Interviewer: How does a binder grip a helical surface that mixes greasy side chains with amides and charges? The target is a predicted PilT pilus-biogenesis ATPase from Psychromonas, possibly just one domain.

Target sequence: MTKKEMLTIFHRTIVSDFQVACALTDLLESVRDSCLKMDGESLSCTNDKIIASIDALRKNHLKRLKIVNAFGFSQKIDKFVASLPPKINTQLSAELEKLFNILRKCEQKNNNNGQLFAGQHELISQLSKQSINIKI

Starting 80-residue minibinder: MSEIEKKKKILKLRKKLKKSDDEDEIDEIFEEMLKLAPKPEYTALILMKKFQNFLGADIDEVDELVEKVLESEIKKLEEN

Predicted structure:
């Protein structure tokens, strides 16, 4: 595989992962909605799509690391991109920034869902025991 | 395996995950937890942890809350 072919793949995985991450923000909202409605069937369907999204993101991350290693940068994506001609460097840096920003949004939604799950289960447990304890 | 035994094993696997730095072992732990999940809500919690692990995010506060919920549910089931 040529260096040009590897760079083309590197770029395509960033564009693809951005689309996957955008869809993942919607899937994470669907998790929240399904939990609030206690709709286990809808949640199961959404879970399957989230599995596929995480696997796709992980696969492309590994592919980018292999390309970075093949160029001699030892998994240092930032140094690899900085080594490229200015026009390519500028374009890839901007696209990576967009990808990282949407992944940070996914992270925030994911954390909020975890806290929601824990809060709902904790409240139901306390009401069932007919005791009021502050656990946080 | 009973629901209570599944939840106990998921809790044990979550604690094992905190001690692991081997990618193959981590993958096996997530696969085992997903097989044990008794309801889609638990699958969602496991996937939330898997995504956090992928991102390299440090979210000990959320992790502790989830573990407390699991411990509480186990105790409730044992009372029956």

Designer: It must cover the hydrocarbon without stranding polar groups, here mainly using its helices 3 and 4. Every structure and binding verdict I describe is computed, not measured.

Interviewer: With that design as the reference, the first step combines p.Tyr42Gln, p.Met48Leu and p.Leu65Tyr.

Designer: The modelled interface deteriorates sharply, leaving no reliable pose. Binder Met48 lies along target Asn110, Asn113, Gly114 and Phe117, Leu65 meets target Ala118, and Tyr42 only grazes the target. Branched leucine or bulky tyrosine may fit poorly, but neither is tested alone.

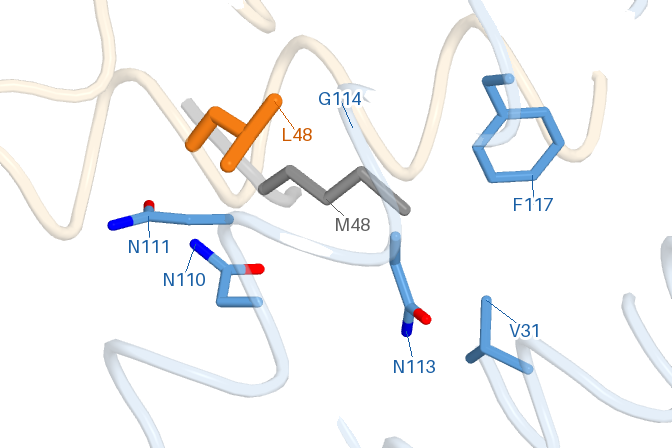
p.Met48Leu overlaid on the earlier pose near target Asn110 and Phe117, with the old side chain gray, the new orange and target residues blue. In every panel, a dashed line is a polar contact in that particular model; the description keeps to bonds found in a majority of the models.

Interviewer: What about p.Phe51Gln, in helix 3?

Designer: It is predicted to bind far worse. The binder's ring nestles against target Leu24, Ile54, Cys106 and Asn110. Glutamine yields no dependable placement, probably because an amide suits this largely greasy patch badly.

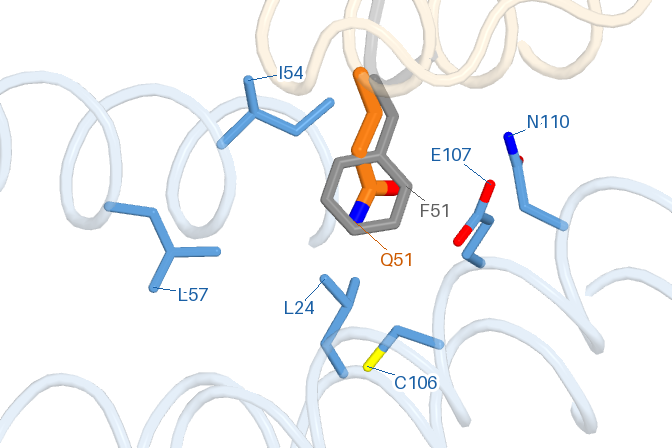
p.Phe51Gln overlaid on the earlier pose near target Leu24, Ile54 and Cys106.

Interviewer: And p.Met48Arg with p.Phe51Ile?

Designer: The pair is predicted to destabilize the complex greatly, and the pose becomes uncertain. Arginine brings charge to methionine's snug berth, while isoleucine branches close to the backbone and may miss the ring's contacts. Either could be responsible.

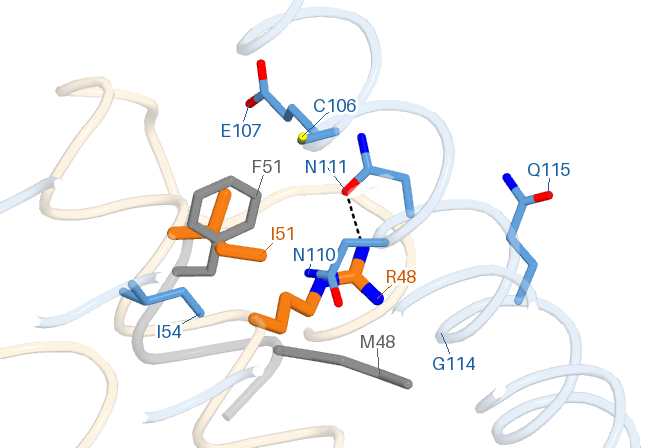
p.Met48Arg and p.Phe51Ile near target Ile54, Asn110 and Gly114.

Interviewer: Next is p.Leu47His.

Designer: That is expected to reduce affinity severely. Binder Leu47 rests on target Asn47, Ile50 and Ile51. Histidine gives no trustworthy pose; a polar ring is presumably a poor partner for those isoleucines.

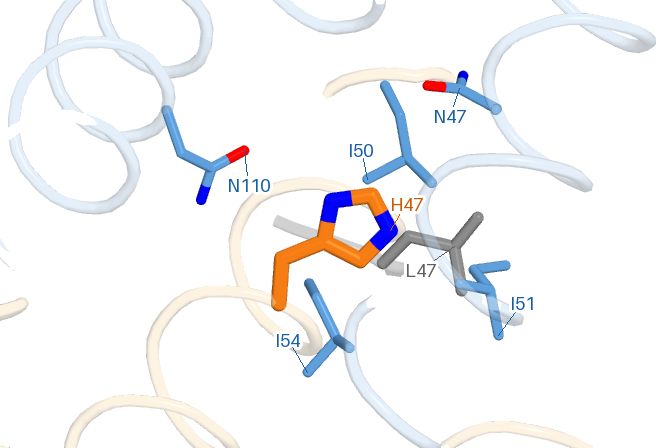
p.Leu47His beside target Asn47, Ile50 and Ile51.

Interviewer: How does p.Pro40Phe fare?

Designer: Far worse, by prediction, with no convincing complex. Binder Pro40 tucks against target Gly40, Leu43 and Ser44, and its backbone hydrogen-bonds to target Asn47. So close an approach may leave no room for phenylalanine.

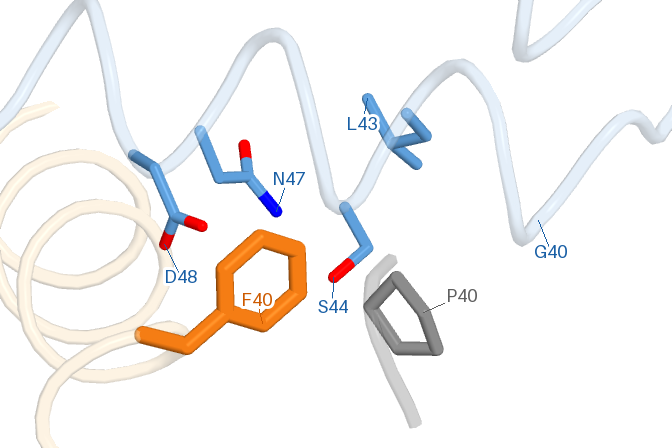
p.Pro40Phe overlaid on the earlier pose near target Gly40, Leu43 and Ser44.

Interviewer: Take p.Phe51Leu, p.Gln52Asn and p.Ser72Glu together.

Designer: The modelled interface improves, and this becomes the reference. Binder Leu51 retains target Leu24, Ile54 and Asn110, trading Cys106 for Leu28. Binder Asn52 keeps glutamine's hydrogen bond to target Asn111 and adds Asn110. Position 72 makes no lasting contact either way. Binder Val66 and Leu70 reach target Phe117, while binder Glu73 loses its bond to target His121. Closer packing and amide pairing may both help, but the credit cannot be divided.

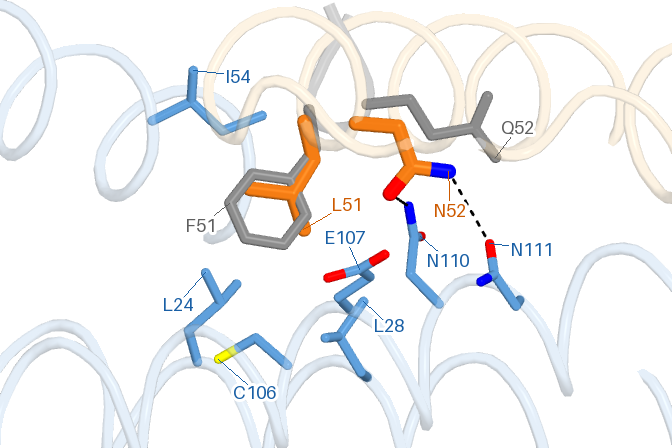
p.Phe51Leu and p.Gln52Asn near target Leu24, Leu28, Asn110 and Asn111.

Interviewer: From there, p.Pro40Gln, p.Asn52Tyr and p.Asp58Lys?

Designer: They are predicted to destabilize the complex heavily, and no pose is credible. The binder gives up both its compact proline and the amide bonded to target Asn110 and Asn111. Its loop residue Asp58 has no stable contact to lose, so I suspect the other replacements.

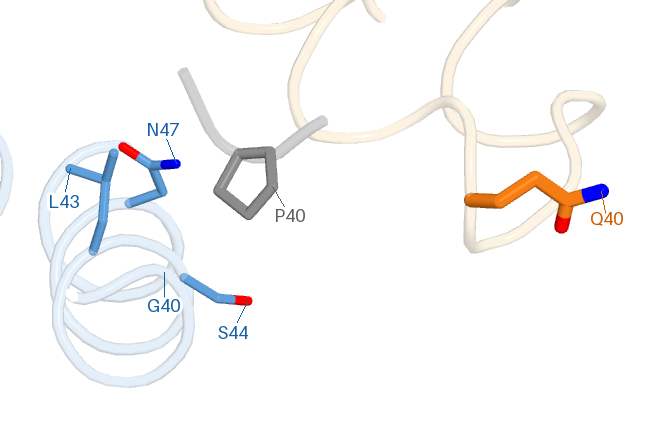
p.Pro40Gln overlaid on the earlier pose near target Gly40, Leu43 and Asn47.

Interviewer: What does p.Ala44Ser do?

Designer: Predicted binding is essentially unchanged, so the reference stays. The binder exchanges alanine's packing on target Leu43 for a hydrogen bond to target Asn47. That bond may merely repay the cost of taking a hydroxyl out of water.

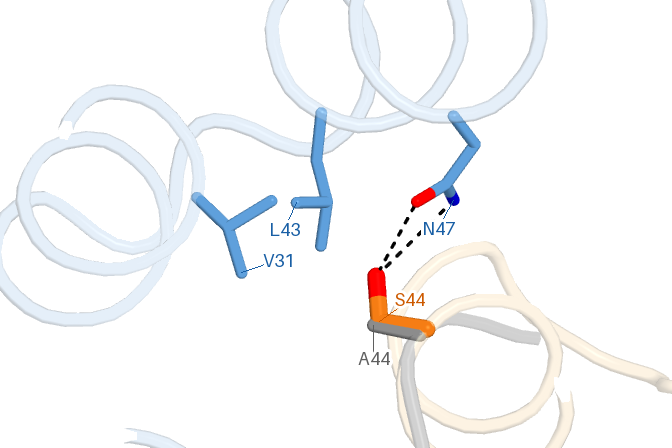
p.Ala44Ser near target Val31, Leu43 and Asn47.

Interviewer: Now the charge reversals p.Glu31Lys and p.Glu67Lys.

Designer: They are expected to reduce affinity, and are not kept. Neither position holds the target, before or after. Binder Asp24 gains a salt bridge to target Arg58, but binder Asp27 approaches the like-charged target Asp55. The binder also loses Asn52's bond to target Asn111 and packing on target Gly114 and Phe117, suggesting an indirect shift.

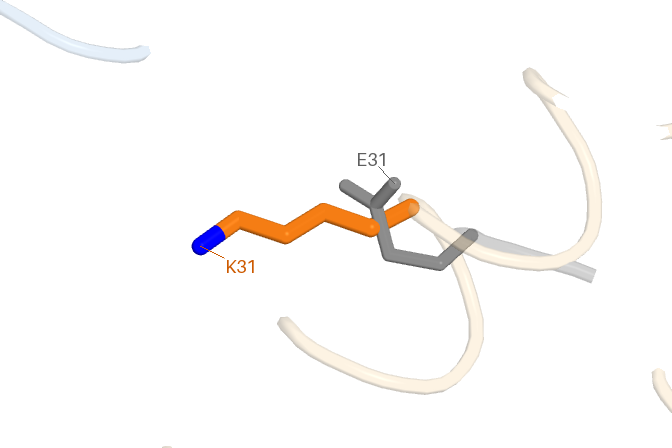
p.Glu31Lys, with no target residue near enough to draw.

Interviewer: And p.Leu47Met, p.Asp58Thr and p.Leu77Ala?

Designer: The modelled interface deteriorates drastically, with no secure placement. Of these binder positions, only 47 has steady target contacts. Methionine may match target Ile50 and Ile51 less well than leucine, though the others could disturb the binder's fold.

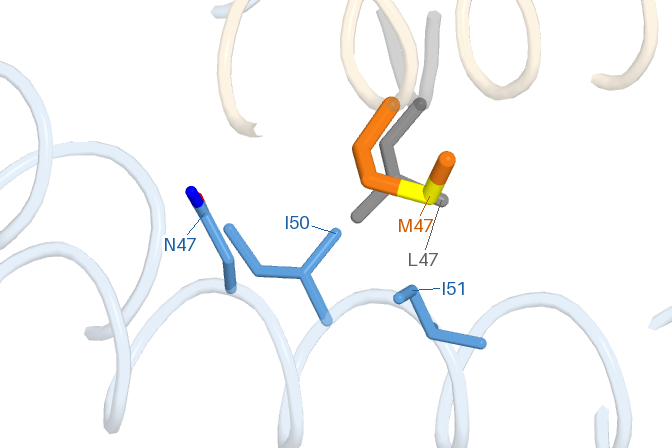
p.Leu47Met beside target Asn47, Ile50 and Ile51.

Interviewer: What comes of p.Lys49Tyr?

Designer: It is predicted to stabilize the complex, giving a new reference. Neither side chain engages the target steadily, so direct contacts don't explain it. Elsewhere, binder Lys68 forms a salt bridge with target Glu122, binder Glu72 hydrogen-bonds to target His121, and binder Asp27 packs against target Arg58. Contacts with target His61 and Gly114 lapse, as does binder Val66's with Phe117. Perhaps helix 4 settles differently.

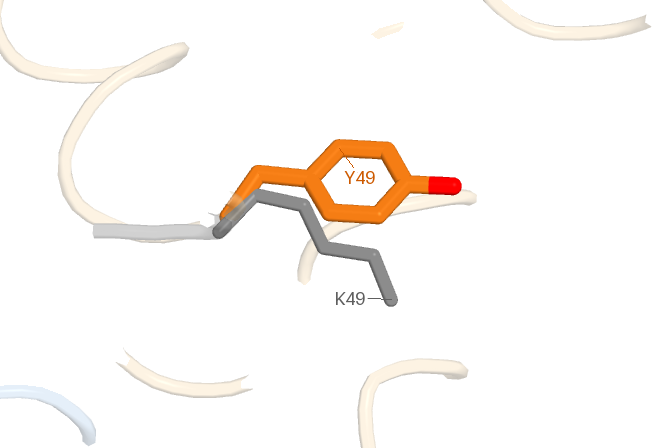
p.Lys49Tyr, with no target residue within drawing range.

Interviewer: Then p.Phe54Gln with p.Leu55Lys?

Designer: This variant is predicted to bind much worse and has no reliable pose. Binder Phe54 covers target Leu57 and Arg58, and binder Leu55 meets target Leu103 and Glu107. Polar replacements probably sacrifice that hydrophobic cover, even with a glutamate near the lysine.

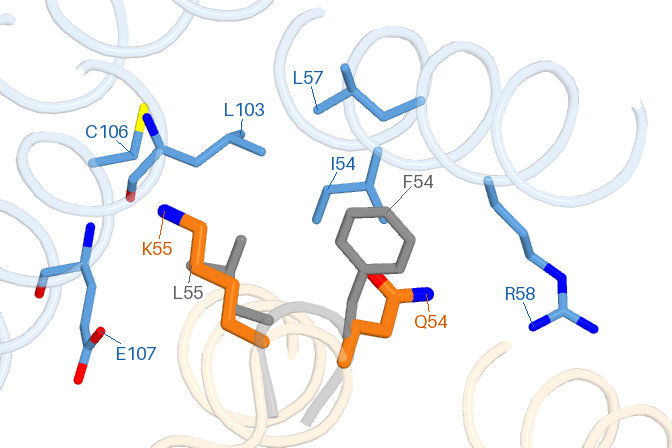
p.Phe54Gln and p.Leu55Lys overlaid on the earlier pose near target Leu57, Arg58, Leu103 and Glu107.

Interviewer: How about p.Leu47Ala and p.Asn52Lys?

Designer: Expected affinity falls steeply. Binder Ala47 keeps target Ile51 but no longer reaches Asn47 or Ile50, and binder Lys52 bonds to target Asn111 without Asn110. Binder Ala57's contact with target Glu107 and the salt bridge to target Glu122 also go. Both replacements thin the interface, so they may share the blame.

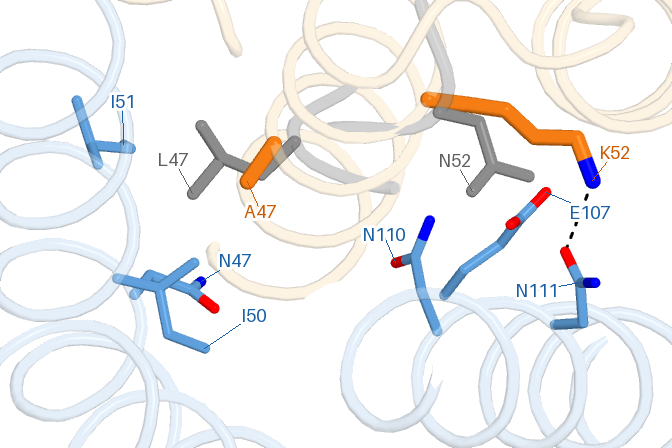
p.Leu47Ala and p.Asn52Lys near target Ile50, Ile51, Asn110 and Asn111.

Interviewer: Consider p.Lys12Glu with p.Asp27Asn.

Designer: They are expected to enhance affinity, and both enter the reference. Position 12, in helix 1, stays off the interface. Binder Asn27, in helix 2, still leans on target Arg58 but forfeits aspartate's salt bridge, and binder Glu31 now nears target Asp55, a like charge. These contacts don't account for the gain.

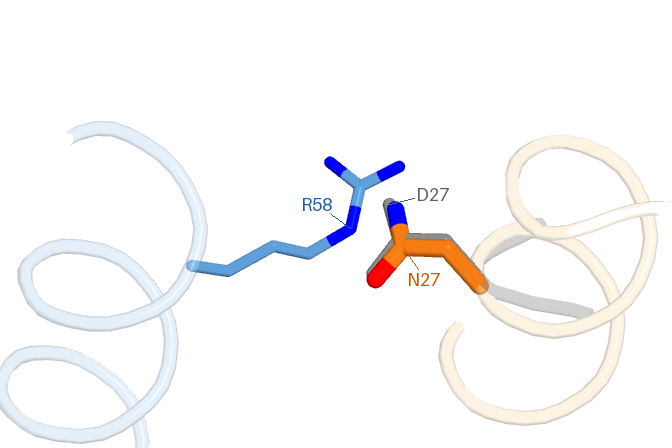
p.Asp27Asn beside target Arg58.

Interviewer: What of p.Leu51Tyr and p.Phe54Thr?

Designer: A large destabilization is predicted, with no believable pose. Tyrosine may push a hydroxyl toward target Leu24 and Leu28, while threonine is probably too short to cover target Leu57 and Arg58. Their effects cannot be separated.

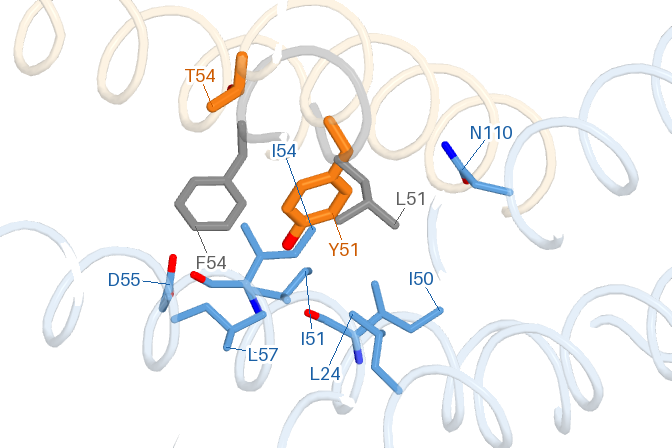
p.Leu51Tyr and p.Phe54Thr overlaid on the earlier pose near target Leu24, Ile54 and Leu57.

Interviewer: And p.Pro40Met?

Designer: The modelled interface deteriorates badly, and the placement is again uncertain. Aromatic, polar and flexible hydrophobic replacements all go this way, although glutamine comes with other changes. I infer that proline's compactness or rigidity matters against target Gly40, Leu43 and Ser44.

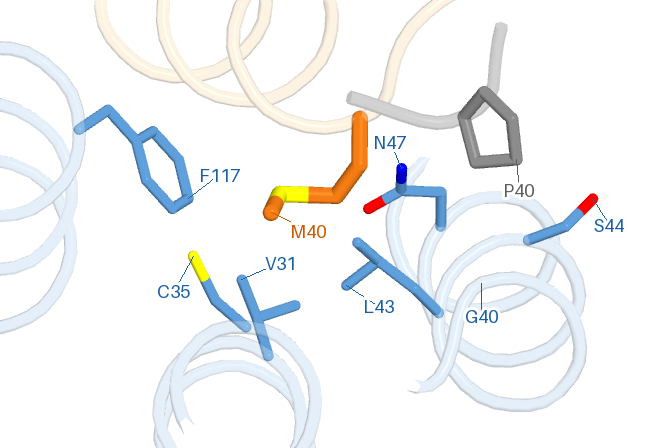
p.Pro40Met near target Gly40, Leu43 and Ser44.

Interviewer: Next, p.Glu23Trp, p.Leu65Trp and p.Val69Ser.

Designer: The design is predicted to bind far worse. Binder Trp23 packs on target Arg58 and His61, where glutamate only brushes Arg58. Binder Trp65 keeps target Ala118 but swaps Phe117 for Gly114 and Gln115, and binder Ser69 still touches target His121. However, binder Glu72 loses its bond to that histidine, and binder Pro40 leaves target Gly40. Added bulk may unseat the binder, despite easing the approach of its Glu31 to target Asp55.

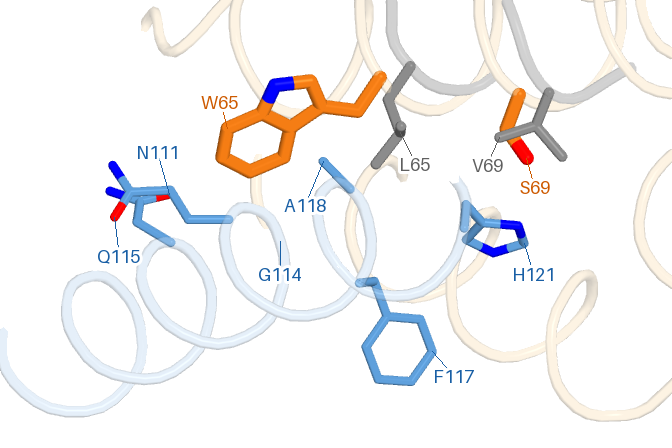
p.Leu65Trp and p.Val69Ser near target Gly114, Phe117, Ala118 and His121.

Interviewer: What about p.Asn27Tyr with p.Leu45Trp?

Designer: They are expected to reduce affinity greatly. Binder positions 27 and 45 still meet target Arg58 and Phe117, respectively, but binder Glu72's bond to target His121 disappears. The larger rings find no new partners; beyond that, the contacts explain little.

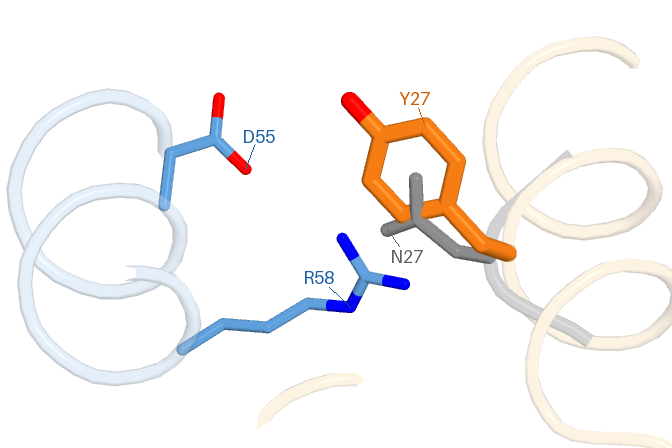
p.Asn27Tyr near target Asp55 and Arg58.

Interviewer: Which design comes out best overall?

Designer: The one carrying p.Lys12Glu, p.Asp27Asn, p.Lys49Tyr, p.Phe51Leu, p.Gln52Asn and p.Ser72Glu. It is predicted to bind far better than the starting design, with a confidently modelled interface.

Final sequence: MSEIEKKKKILELRKKLKKSDDEDEINEIFEEMLKLAPKPEYTALILMYKLNNFLGADIDEVDELVEKVLEEEIKKLEEN

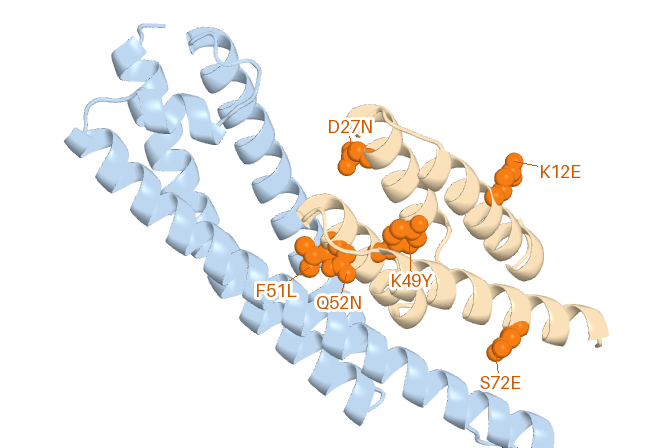
The final complex, with the target pale blue, the binder pale orange and side chains differing from the start as orange spheres.

Interviewer: So what does this target want?

Designer: The predictions favor a closely fitted binder helix 3. It offers compact Pro40 to target Gly40 and Leu43, Leu47 to target Ile50 and Ile51, and Leu51 to target Leu24, Leu28 and Ile54. Binder Met48 and the short amide of Asn52 suit the target's asparagines around position 110, while hydrophobic Phe54 and Leu55 cover target Leu57 and Leu103, though these positions change only in combinations.

Around that core, the favored design sets binder Leu45 and Leu65 on target Phe117, and pairs binder Asp24, Lys68 and Glu72 with target Arg58, Glu122 and His121, respectively. Binder position 44 accepts alanine or serine. The predictions argue against replacing Pro40 with longer side chains, putting polar groups on the greasy patches, or adding bulky aromatics at the rim simply to touch more surface.